# Nanobody mutants against the Bacillales transcription factor YdeB

Target: MFQVGDNIVYPMHGVGVIEAIEEKEFPDEKQQYYVIKMSVSNMQVMIPACKIMNSKIRPVTELLALKQIMHDFQNGESETLLTWKERYKVNTDKLKTGEIREGAEVVRDLMRMKKEKTLNASEKKMLENAYGFLISELEVIKGITETQIKSFC

Starting nanobody, numbered sequentially: QVQLVESGGALVQPGGSLRLSCAASGFLSSFRYVRWYRQAPGKEREWVAAIDQEDGVQTYEDSVKGRFTISRDDARNTVYLQMNSLKPEDTAVYYCAASNELFLLGGGDMSVKQHWGQGTQVTVSS

Co-folded model of the target and the binder:
């Protein structure tokens, strides 16, 4: 369960903080909602408390867990035998998970490809968005250093 | 083929309420996101609210938070926008849009692949 003041990630939308737990009477039900202020924009996110466990909303990754992810994947190899369509689908599926490990892999693999060839328009957009989401979460991890953030580049 | 039709726009006094409806001729549930936008006379179309139909997460632009509520009625294949405490600056044509684009952020039009309705006029005046 989340509490007021908790930092959260809404996958594909960024980082926010739980501002309140409120009861809403309208439109058709009386139930409690989490009220979340997103850090990036003038955007409020609301989700019924009973549905948050089935949502992709999650806590910000803790530093210890990130260190394990960094260790496991910095030496990993990118798959080079996939067609463009196969790669795009695999990367899209990874991003849909909302997991920081999966997003970091997408960023790593696309950056490696960019050094060797021109990415197409869809891949460029995917890289920009995935990188932005990754960095925004990394920046709010307590105890993170700029060196650790750079290690995902 | 999916067609979106907005309804419920009206003339109301400041402080009043309206409920807008976005109905679909096809399967609205085949889209992950349903969004409301508005366009005031002489202004750019701006994002107002969104619902992620997969998990029920609702997002709101700051100027409407606490006053507007987006919701879904699965049985009627309809998404609503309840608008309370209406102000003259809420006067606009309101549009609903549906899409599956995963990289859309709140605010603004960030996608060329949304299905749009024709709009419904909301006028708030004394």
């Amino acid at each position: 369960m989340f509490q007021v003041g908790d930092n959260i990630v809404y996958p594909m939308h960024g980082v926010g903080v739980i501002e309140a737990i409120e009861e809403k009477e309208f439109p058709d039900e009386k139930q409690q909602y989490y009220v979340i202020k997103m850090s990036v924009s003038n955007m409020q996110v609301m989700i019924p408390a009973c549905k948050i466990m089935n949502s992709k909303i999650r806590p910000v990754t803790e530093l210890l867990a990130l260190k394990q992810i960094m260790h496991d994947f910095q030496n990993g190899e990118s798959e080079t035998l996939l067609t463009w369509k196969e790669r795009y689908k695999v990367n899209t599926d990874k991003l849909k998970t909302g997991e920081i490990r999966e997003g970091a892999e997408v960023v790593r693999d696309l950056m490696r490809m960019k050094k060797e060839k021109t990415l197409n328009a869809s891949e460029k957009k995917m890289l920009e968005n995935a990188y932005g989401f990754l960095i925004s979460e990394l920046e709010v991890i307590k105890g993170i250093t700029e060196t650790q953030i750079k290690s995902f580049c | 083929q999916v067609q979106l039709v907005e309804s419920g726009g009206a003339l109301v006094q400041p402080g009043g309420s309206l409920r807008l409806s976005c109905a679909a001729s096809g399967f609205l549930s085949s889209f992950r996101y349903v969004r409301w936008y508005r366009q005031a006379p002489g202004k750019e179309r701006e994002w107002v609210a969104a619902i992620d139909q997969e998990d029920g997460v609702q997002t709101y632009e700051d100027s409407v938070k606490g006053r507007f509520t987006i919701s879904r009625d699965d049985a009627r294949n309809t998404v609503y926008l309840q608008m309370n405490s209406l102000k003259p600056e809420d006067t606009a044509v309101y549009y609903c849009a549906a899409s599956n684009e995963l990289f859309l952020l709140g605010g603004g039009d960030m996608s060329v692949k949304q299905h749009w309705g024709q709009g419904t006029q909301v006028t708030v005046s004394s």

All structures and binding effects below were predicted by computer, not measured.

## 1. Positions 58, 105 and 110

The modeled complex suggested that mutating glutamine 58 to valine, leucine 105 to tryptophan and methionine 110 to aspartate loosened binding. Neither this mutant nor the starting nanobody could be placed reliably on YdeB, so contacts offered no explanation. The starting nanobody remained the template, the best design so far and the basis of the next mutant.

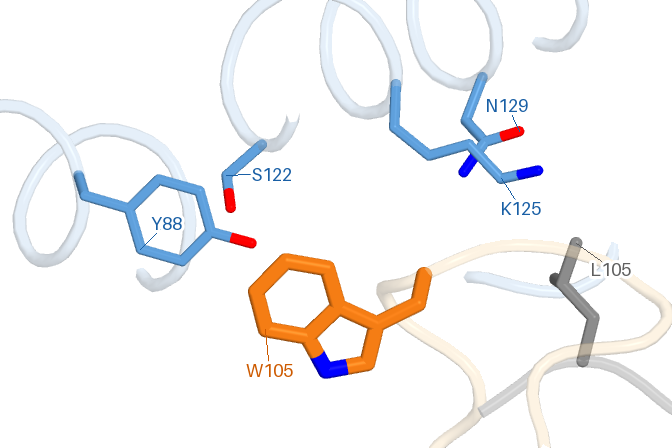
Leucine 105 to tryptophan, with the old side chain (gray) overlaid on the new pose (side chain orange) near target Tyr88, Ser122, Lys125 and Asn129 (blue). Only one of the repeated predictions is pictured each time, with dashes for its possible hydrogen bonds; a bond that most other predictions lack is treated as absent in the text.

## 2. Position 104

With leucine 104 to tryptophan, predicted binding ended up far better, and this mutant became the template. The nanobody now had a well-defined pose, yet its Trp104, in CDR3, only grazed target His13. That contact alone did not explain so large a gain.

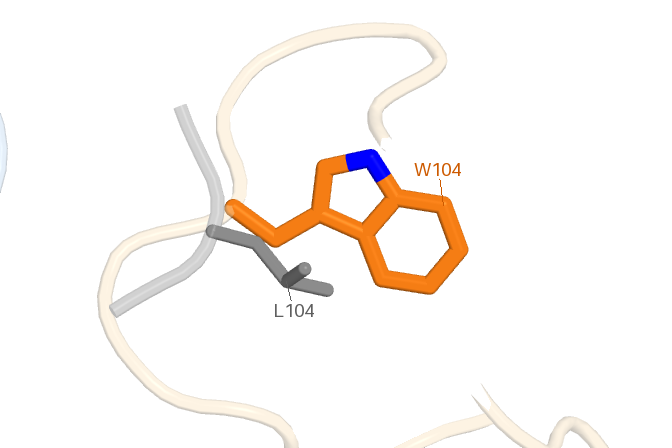
Leucine 104 to tryptophan, with no target residue near enough to draw.

## 3. Positions 33, 58 and 105

Together, tyrosine 33 to glutamine, glutamine 58 to tryptophan and leucine 105 to glutamine were expected to weaken the complex greatly. In the template, CDR1 Tyr33 packed against and hydrogen-bonded to target His13, CDR2 Gln58 paired backbones with target Met46, and CDR3 Leu105 lay against target Tyr10, His13 and Met43. The mutant had no reliable pose, and no single mutation could be blamed.

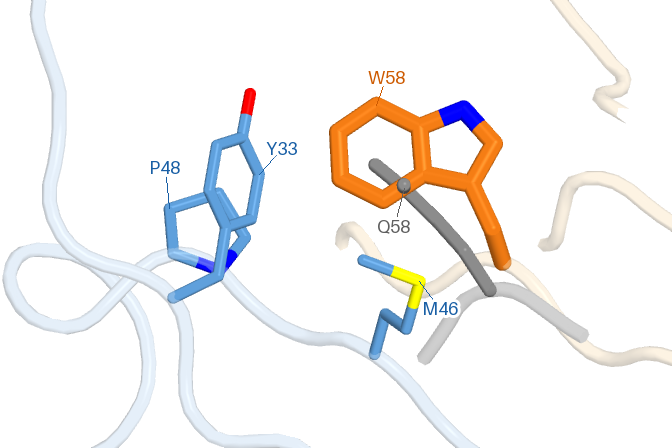
Glutamine 58 to tryptophan, with target Tyr33, Met46 and Pro48.

## 4. Position 103

Modeling suggested that phenylalanine 103 to histidine loosened binding sharply. In CDR3, Phe103 had nestled against target Met12, Leu95, Asn129 and Phe133, whereas histidine only brushed Met12. Other contacts rearranged, with binder Trp104 reaching target Met12 and Asn129 and binder Tyr33 leaving target His13. The more polar ring probably suited this largely hydrophobic patch poorly.

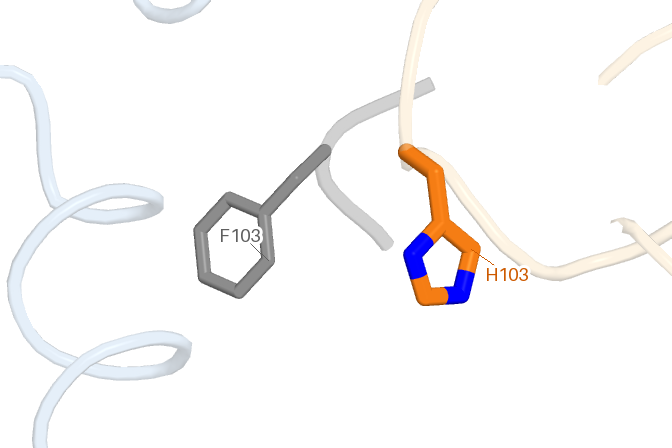
Phenylalanine 103 to histidine, with the old binder overlaid on the new pose and no target residue near enough to draw.

## 5. Position 103

As for phenylalanine 103 to alanine, computed binding ended up far worse. No dependable pose remained, presumably because a methyl group could not cover the hydrophobic patch that the ring occupied in this template.

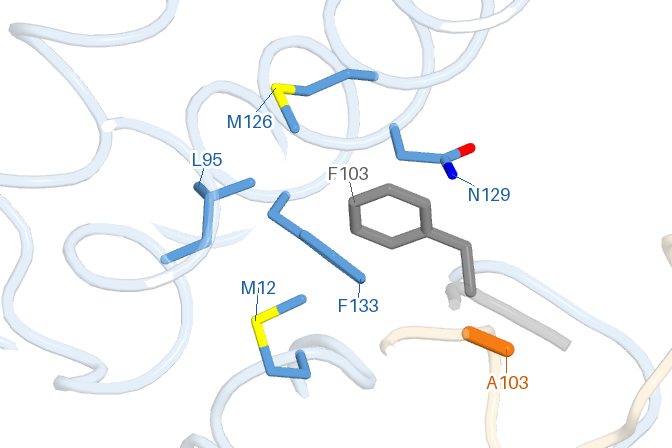
Phenylalanine 103 to alanine, with target Met12, Leu95, Met126, Asn129 and Phe133.

## 6. Position 58

Glutamine 58 to leucine was expected to leave the complex about as stable, and the template stayed. Leucine kept the backbone hydrogen bond to target Met46 and added packing against target Tyr33. The pose shifted, bringing framework Tyr60 and Asp62 against target Gln44 and Asn42 but breaking hydrogen bonds to target Tyr10 and His13. Gains and losses may have canceled.

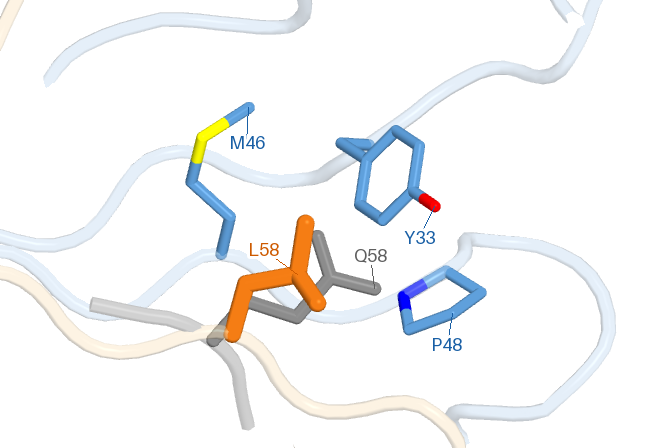
Glutamine 58 to leucine, with target Tyr33, Met46 and Pro48.

## 7. Positions 55, 58 and 108

The modeled complex suggested that aspartate 55 to leucine, glutamine 58 to leucine and glycine 108 to arginine tightened binding, and all three entered the template. In CDR2, Leu55 gave up aspartate's hydrogen bond to the backbone of target Lys56 and rested against target Asn54 and Ser55. Binder Leu58 kept the backbone pairing with target Met46. In CDR3, Arg108 hydrogen-bonded to the backbone of target Ser41 and Asn42, where glycine had made no steady contact.

The pose shifted, pairing binder Asp62 with the backbone of target Asn42 and separating binder Tyr33 from target His13. Since Leu58 alone had been neutral, the gain probably required one or both of the other mutations.

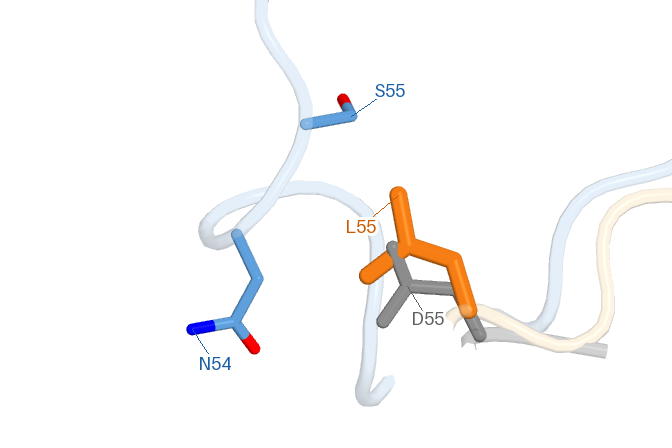
Aspartate 55 to leucine, with the old binder overlaid on the new pose near target Asn54 and Ser55.

## 8. Position 102

With leucine 102 to glutamate, predicted binding ended up better, giving a new template. This CDR3 residue still packed against target Met12, and its carboxylate could accept a hydrogen bond from target His13, which leucine's side chain could not. That bond may have settled the loop, since the backbone of binder Leu105 also bonded to His13 and binder Trp104 traded target Asn129 for Lys96.

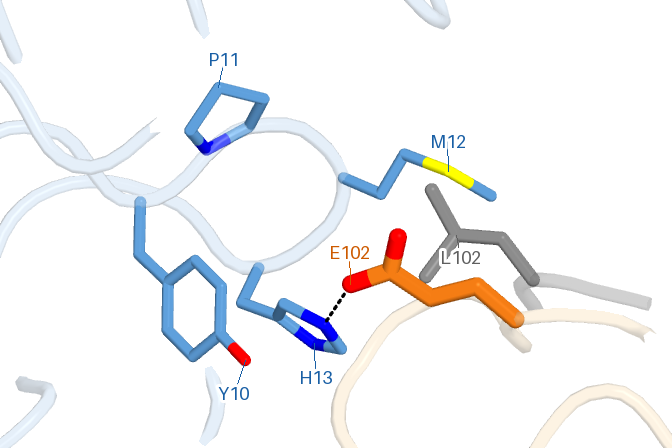
Leucine 102 to glutamate, with target Tyr10, Pro11, Met12 and His13.

## 9. Positions 58, 59 and 102

Combining leucine 58 to tyrosine, threonine 59 to tyrosine and glutamate 102 to methionine was expected to weaken the complex. The CDR2 rings added contacts, Tyr58 with target Tyr33 and Tyr59 with target Tyr10 and Met43. However, the hydrogen bonds from binder positions 102 and 105 to target His13 vanished. That loss may have outweighed the additions, although the mutations were not tested separately.

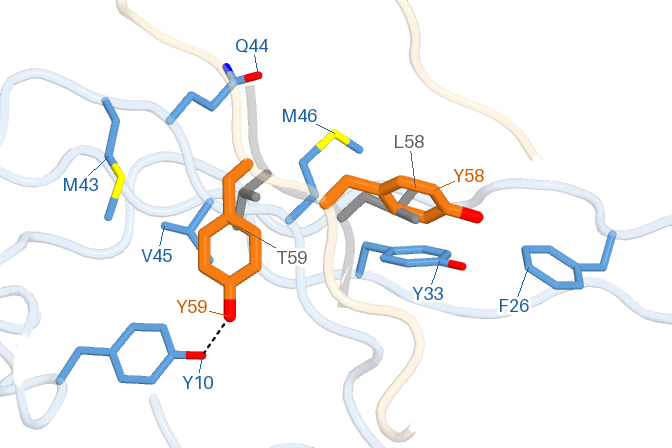
Leucine 58 to tyrosine and threonine 59 to tyrosine, with target Tyr10, Tyr33, Met43, Val45 and Met46.

## 10. Position 105

Modeling suggested that leucine 105 to glycine loosened binding. Glycine kept the backbone pairing with target Met12 but lost the backbone bond to target His13 and the packing against His13, Ser41 and Phe133. Removing the side chain likely left a gap and made CDR3 more flexible.

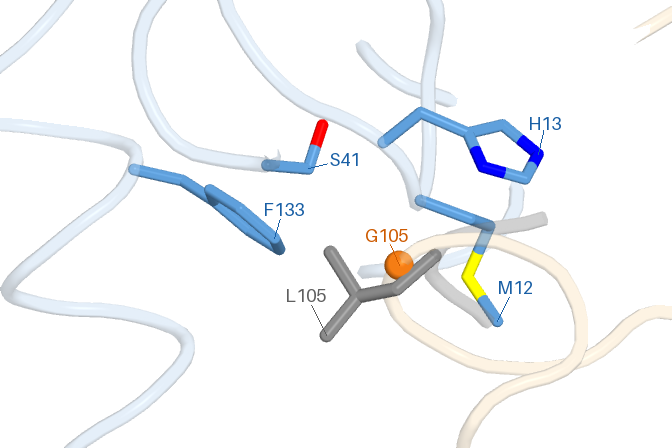
Leucine 105 to glycine, with target Met12, His13, Ser41 and Phe133.

## 11. Positions 56, 58 and 108

As for glycine 56 to arginine, leucine 58 to threonine and arginine 108 to lysine, computed binding ended up worse. In CDR2, Arg56 leaned on target Pro48 and Thr58 preserved the backbone pairing with target Met46. Binder Lys108 bonded to the backbone of target Ser41 but not Asn42. Arginine's broader guanidinium group may bridge that loop better, though no mutant isolated this effect.

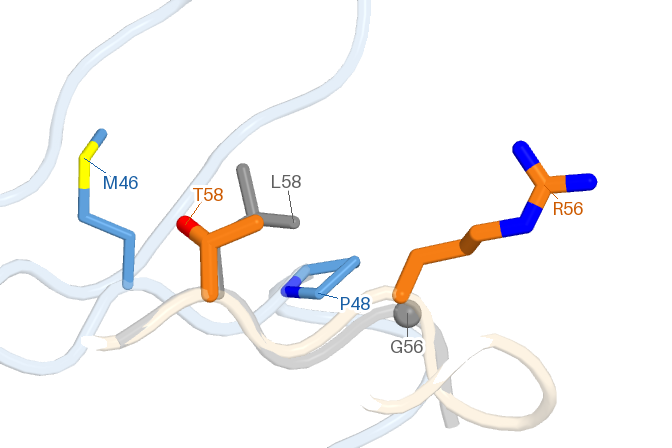
Glycine 56 to arginine and leucine 58 to threonine, with target Met46 and Pro48.

## 12. Position 104

Tryptophan 104 to valine was expected to weaken the complex. By now, the template's Trp104 spanned target Met12, Leu95, Lys96 and Phe133, much of the patch once held by binder Phe103. Valine reached only target Asn129 and Phe133, and neighboring CDR3 contacts slipped. Although hydrophobic, it was apparently too small.

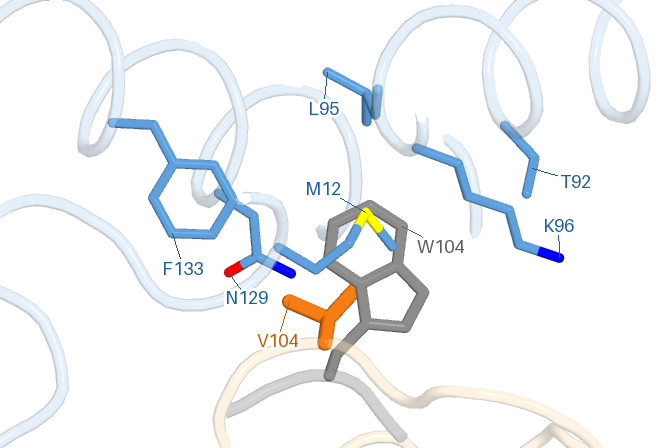
Tryptophan 104 to valine, with target Met12, Leu95, Lys96, Asn129 and Phe133.

## 13. Position 59

The modeled complex suggested that threonine 59 to glutamine hardly changed binding, so the template kept threonine. Packing against target Val45 gave way to a hydrogen bond with target Tyr10, seemingly an even trade for the longer polar side chain.

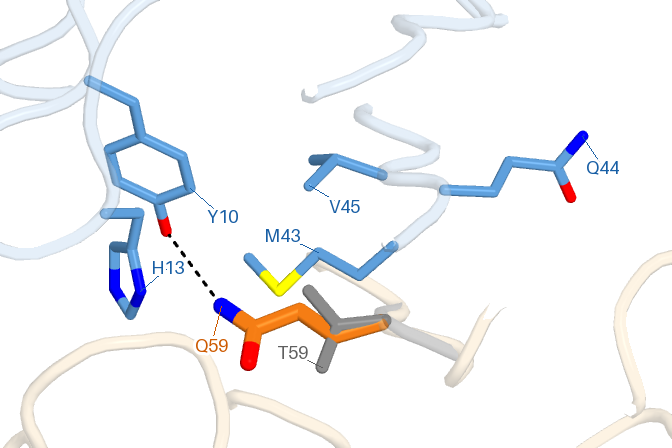
Threonine 59 to glutamine, with target Tyr10, His13, Met43, Gln44 and Val45.

## 14. Positions 54, 102 and 103

With glutamate 54 to lysine, glutamate 102 to isoleucine and phenylalanine 103 to tyrosine, predicted binding ended up far worse. Binder Ile102 lay against target Lys96 instead of Met12 and His13, binder Leu105 also let go of His13, and binder Tyr103 made no lasting contact. CDR2 position 54 only skimmed target Lys51 before and after, though now with a like charge. Disruption around target His13 was a plausible cause, but the mutations' shares could not be separated.

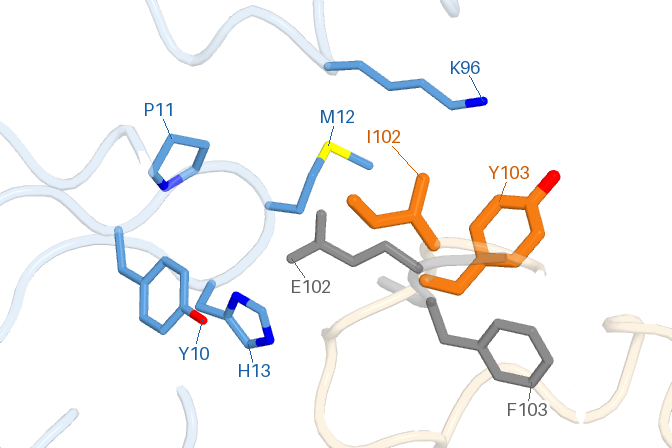
Glutamate 102 to isoleucine and phenylalanine 103 to tyrosine, with target Tyr10, Pro11, Met12, His13 and Lys96.

## 15. Position 57

Valine 57 to isoleucine was expected to leave the complex essentially unchanged and was not carried forward. Both branched side chains packed from CDR2 against target Ile47, and the extra carbon found no new partner.

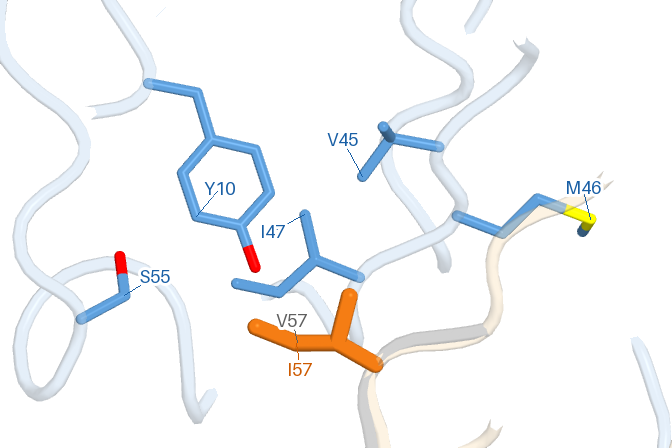
Valine 57 to isoleucine, with target Tyr10, Val45, Met46, Ile47 and Ser55.

## 16. Position 103

Modeling suggested that phenylalanine 103 to methionine made little difference to binding, and the template stayed. Either residue only brushed target Met12 and His13. This position had probably mattered more in the earlier pose, before binder Trp104 took over the hydrophobic patch, though methionine also preserved its nonpolar bulk.

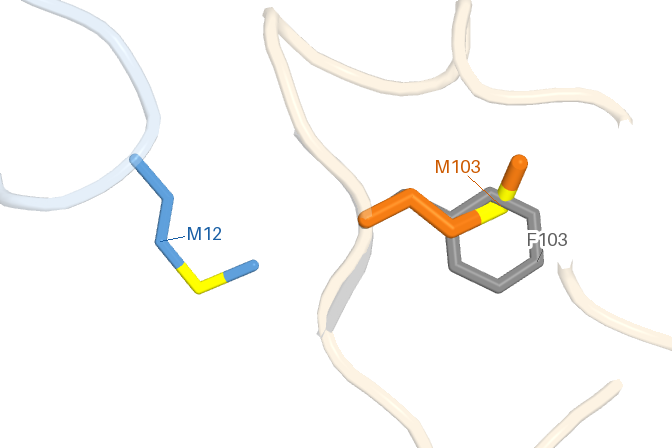
Phenylalanine 103 to methionine, with target Met12.

## 17. Position 104

As for tryptophan 104 to lysine, computed binding ended up far worse. Lysine scarcely reached target Met12 and abandoned Leu95, Lys96 and Phe133, while binder Leu105 also lost Phe133. A positive charge beside hydrophobic residues and target Lys96 could explain why it fared worse than valine.

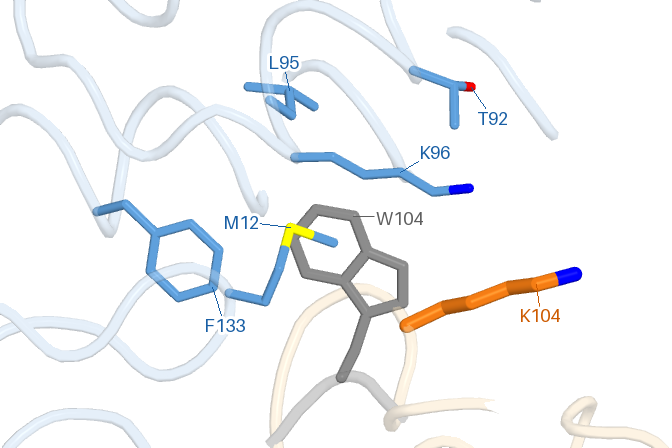
Tryptophan 104 to lysine, with target Met12, Thr92, Leu95, Lys96 and Phe133.

## What the predictions favored

Mutant 8 was the best overall, with a confidently modeled interface and far better predicted binding than the start. It carried aspartate 55 to leucine, glutamine 58 to leucine, leucine 102 to glutamate, leucine 104 to tryptophan and glycine 108 to arginine.

Final nanobody: QVQLVESGGALVQPGGSLRLSCAASGFLSSFRYVRWYRQAPGKEREWVAAIDQELGVLTYEDSVKGRFTISRDDARNTVYLQMNSLKPEDTAVYYCAASNEEFWLGGRDMSVKQHWGQGTQVTVSS

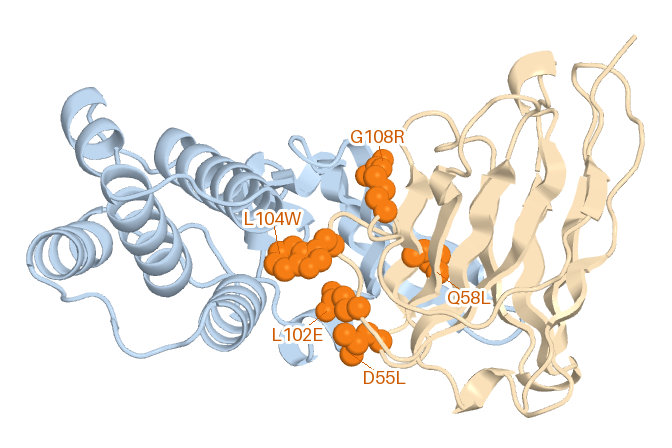
The final complex, with the target pale blue, the binder pale orange and side chains that differ from the start as orange spheres.

In CDR3, the predictions favored a large aromatic at 104 for the patch around target Met12, Leu95 and Phe133, a hydrogen-bond acceptor such as glutamate at 102 for target His13, and leucine's nonpolar bulk at 105. Arginine at 108 suited the backbone of target Ser41 and Asn42, and leucine at 55 suited target Asn54 and Ser55, although neither was assessed alone.

Binder residues 58, 60 and 62 paired with the backbone of target Met46, Gln44 and Asn42. Side chains nearby had some latitude: valine or isoleucine at 57, glutamine or leucine at 58, and threonine or glutamine at 59.

The predictions argued against a small or positively charged residue at 104, glycine at 105, a small or polar residue at 103 when it occupied the hydrophobic patch, and combinations that sacrificed the hydrogen bonds from CDR3 to target His13.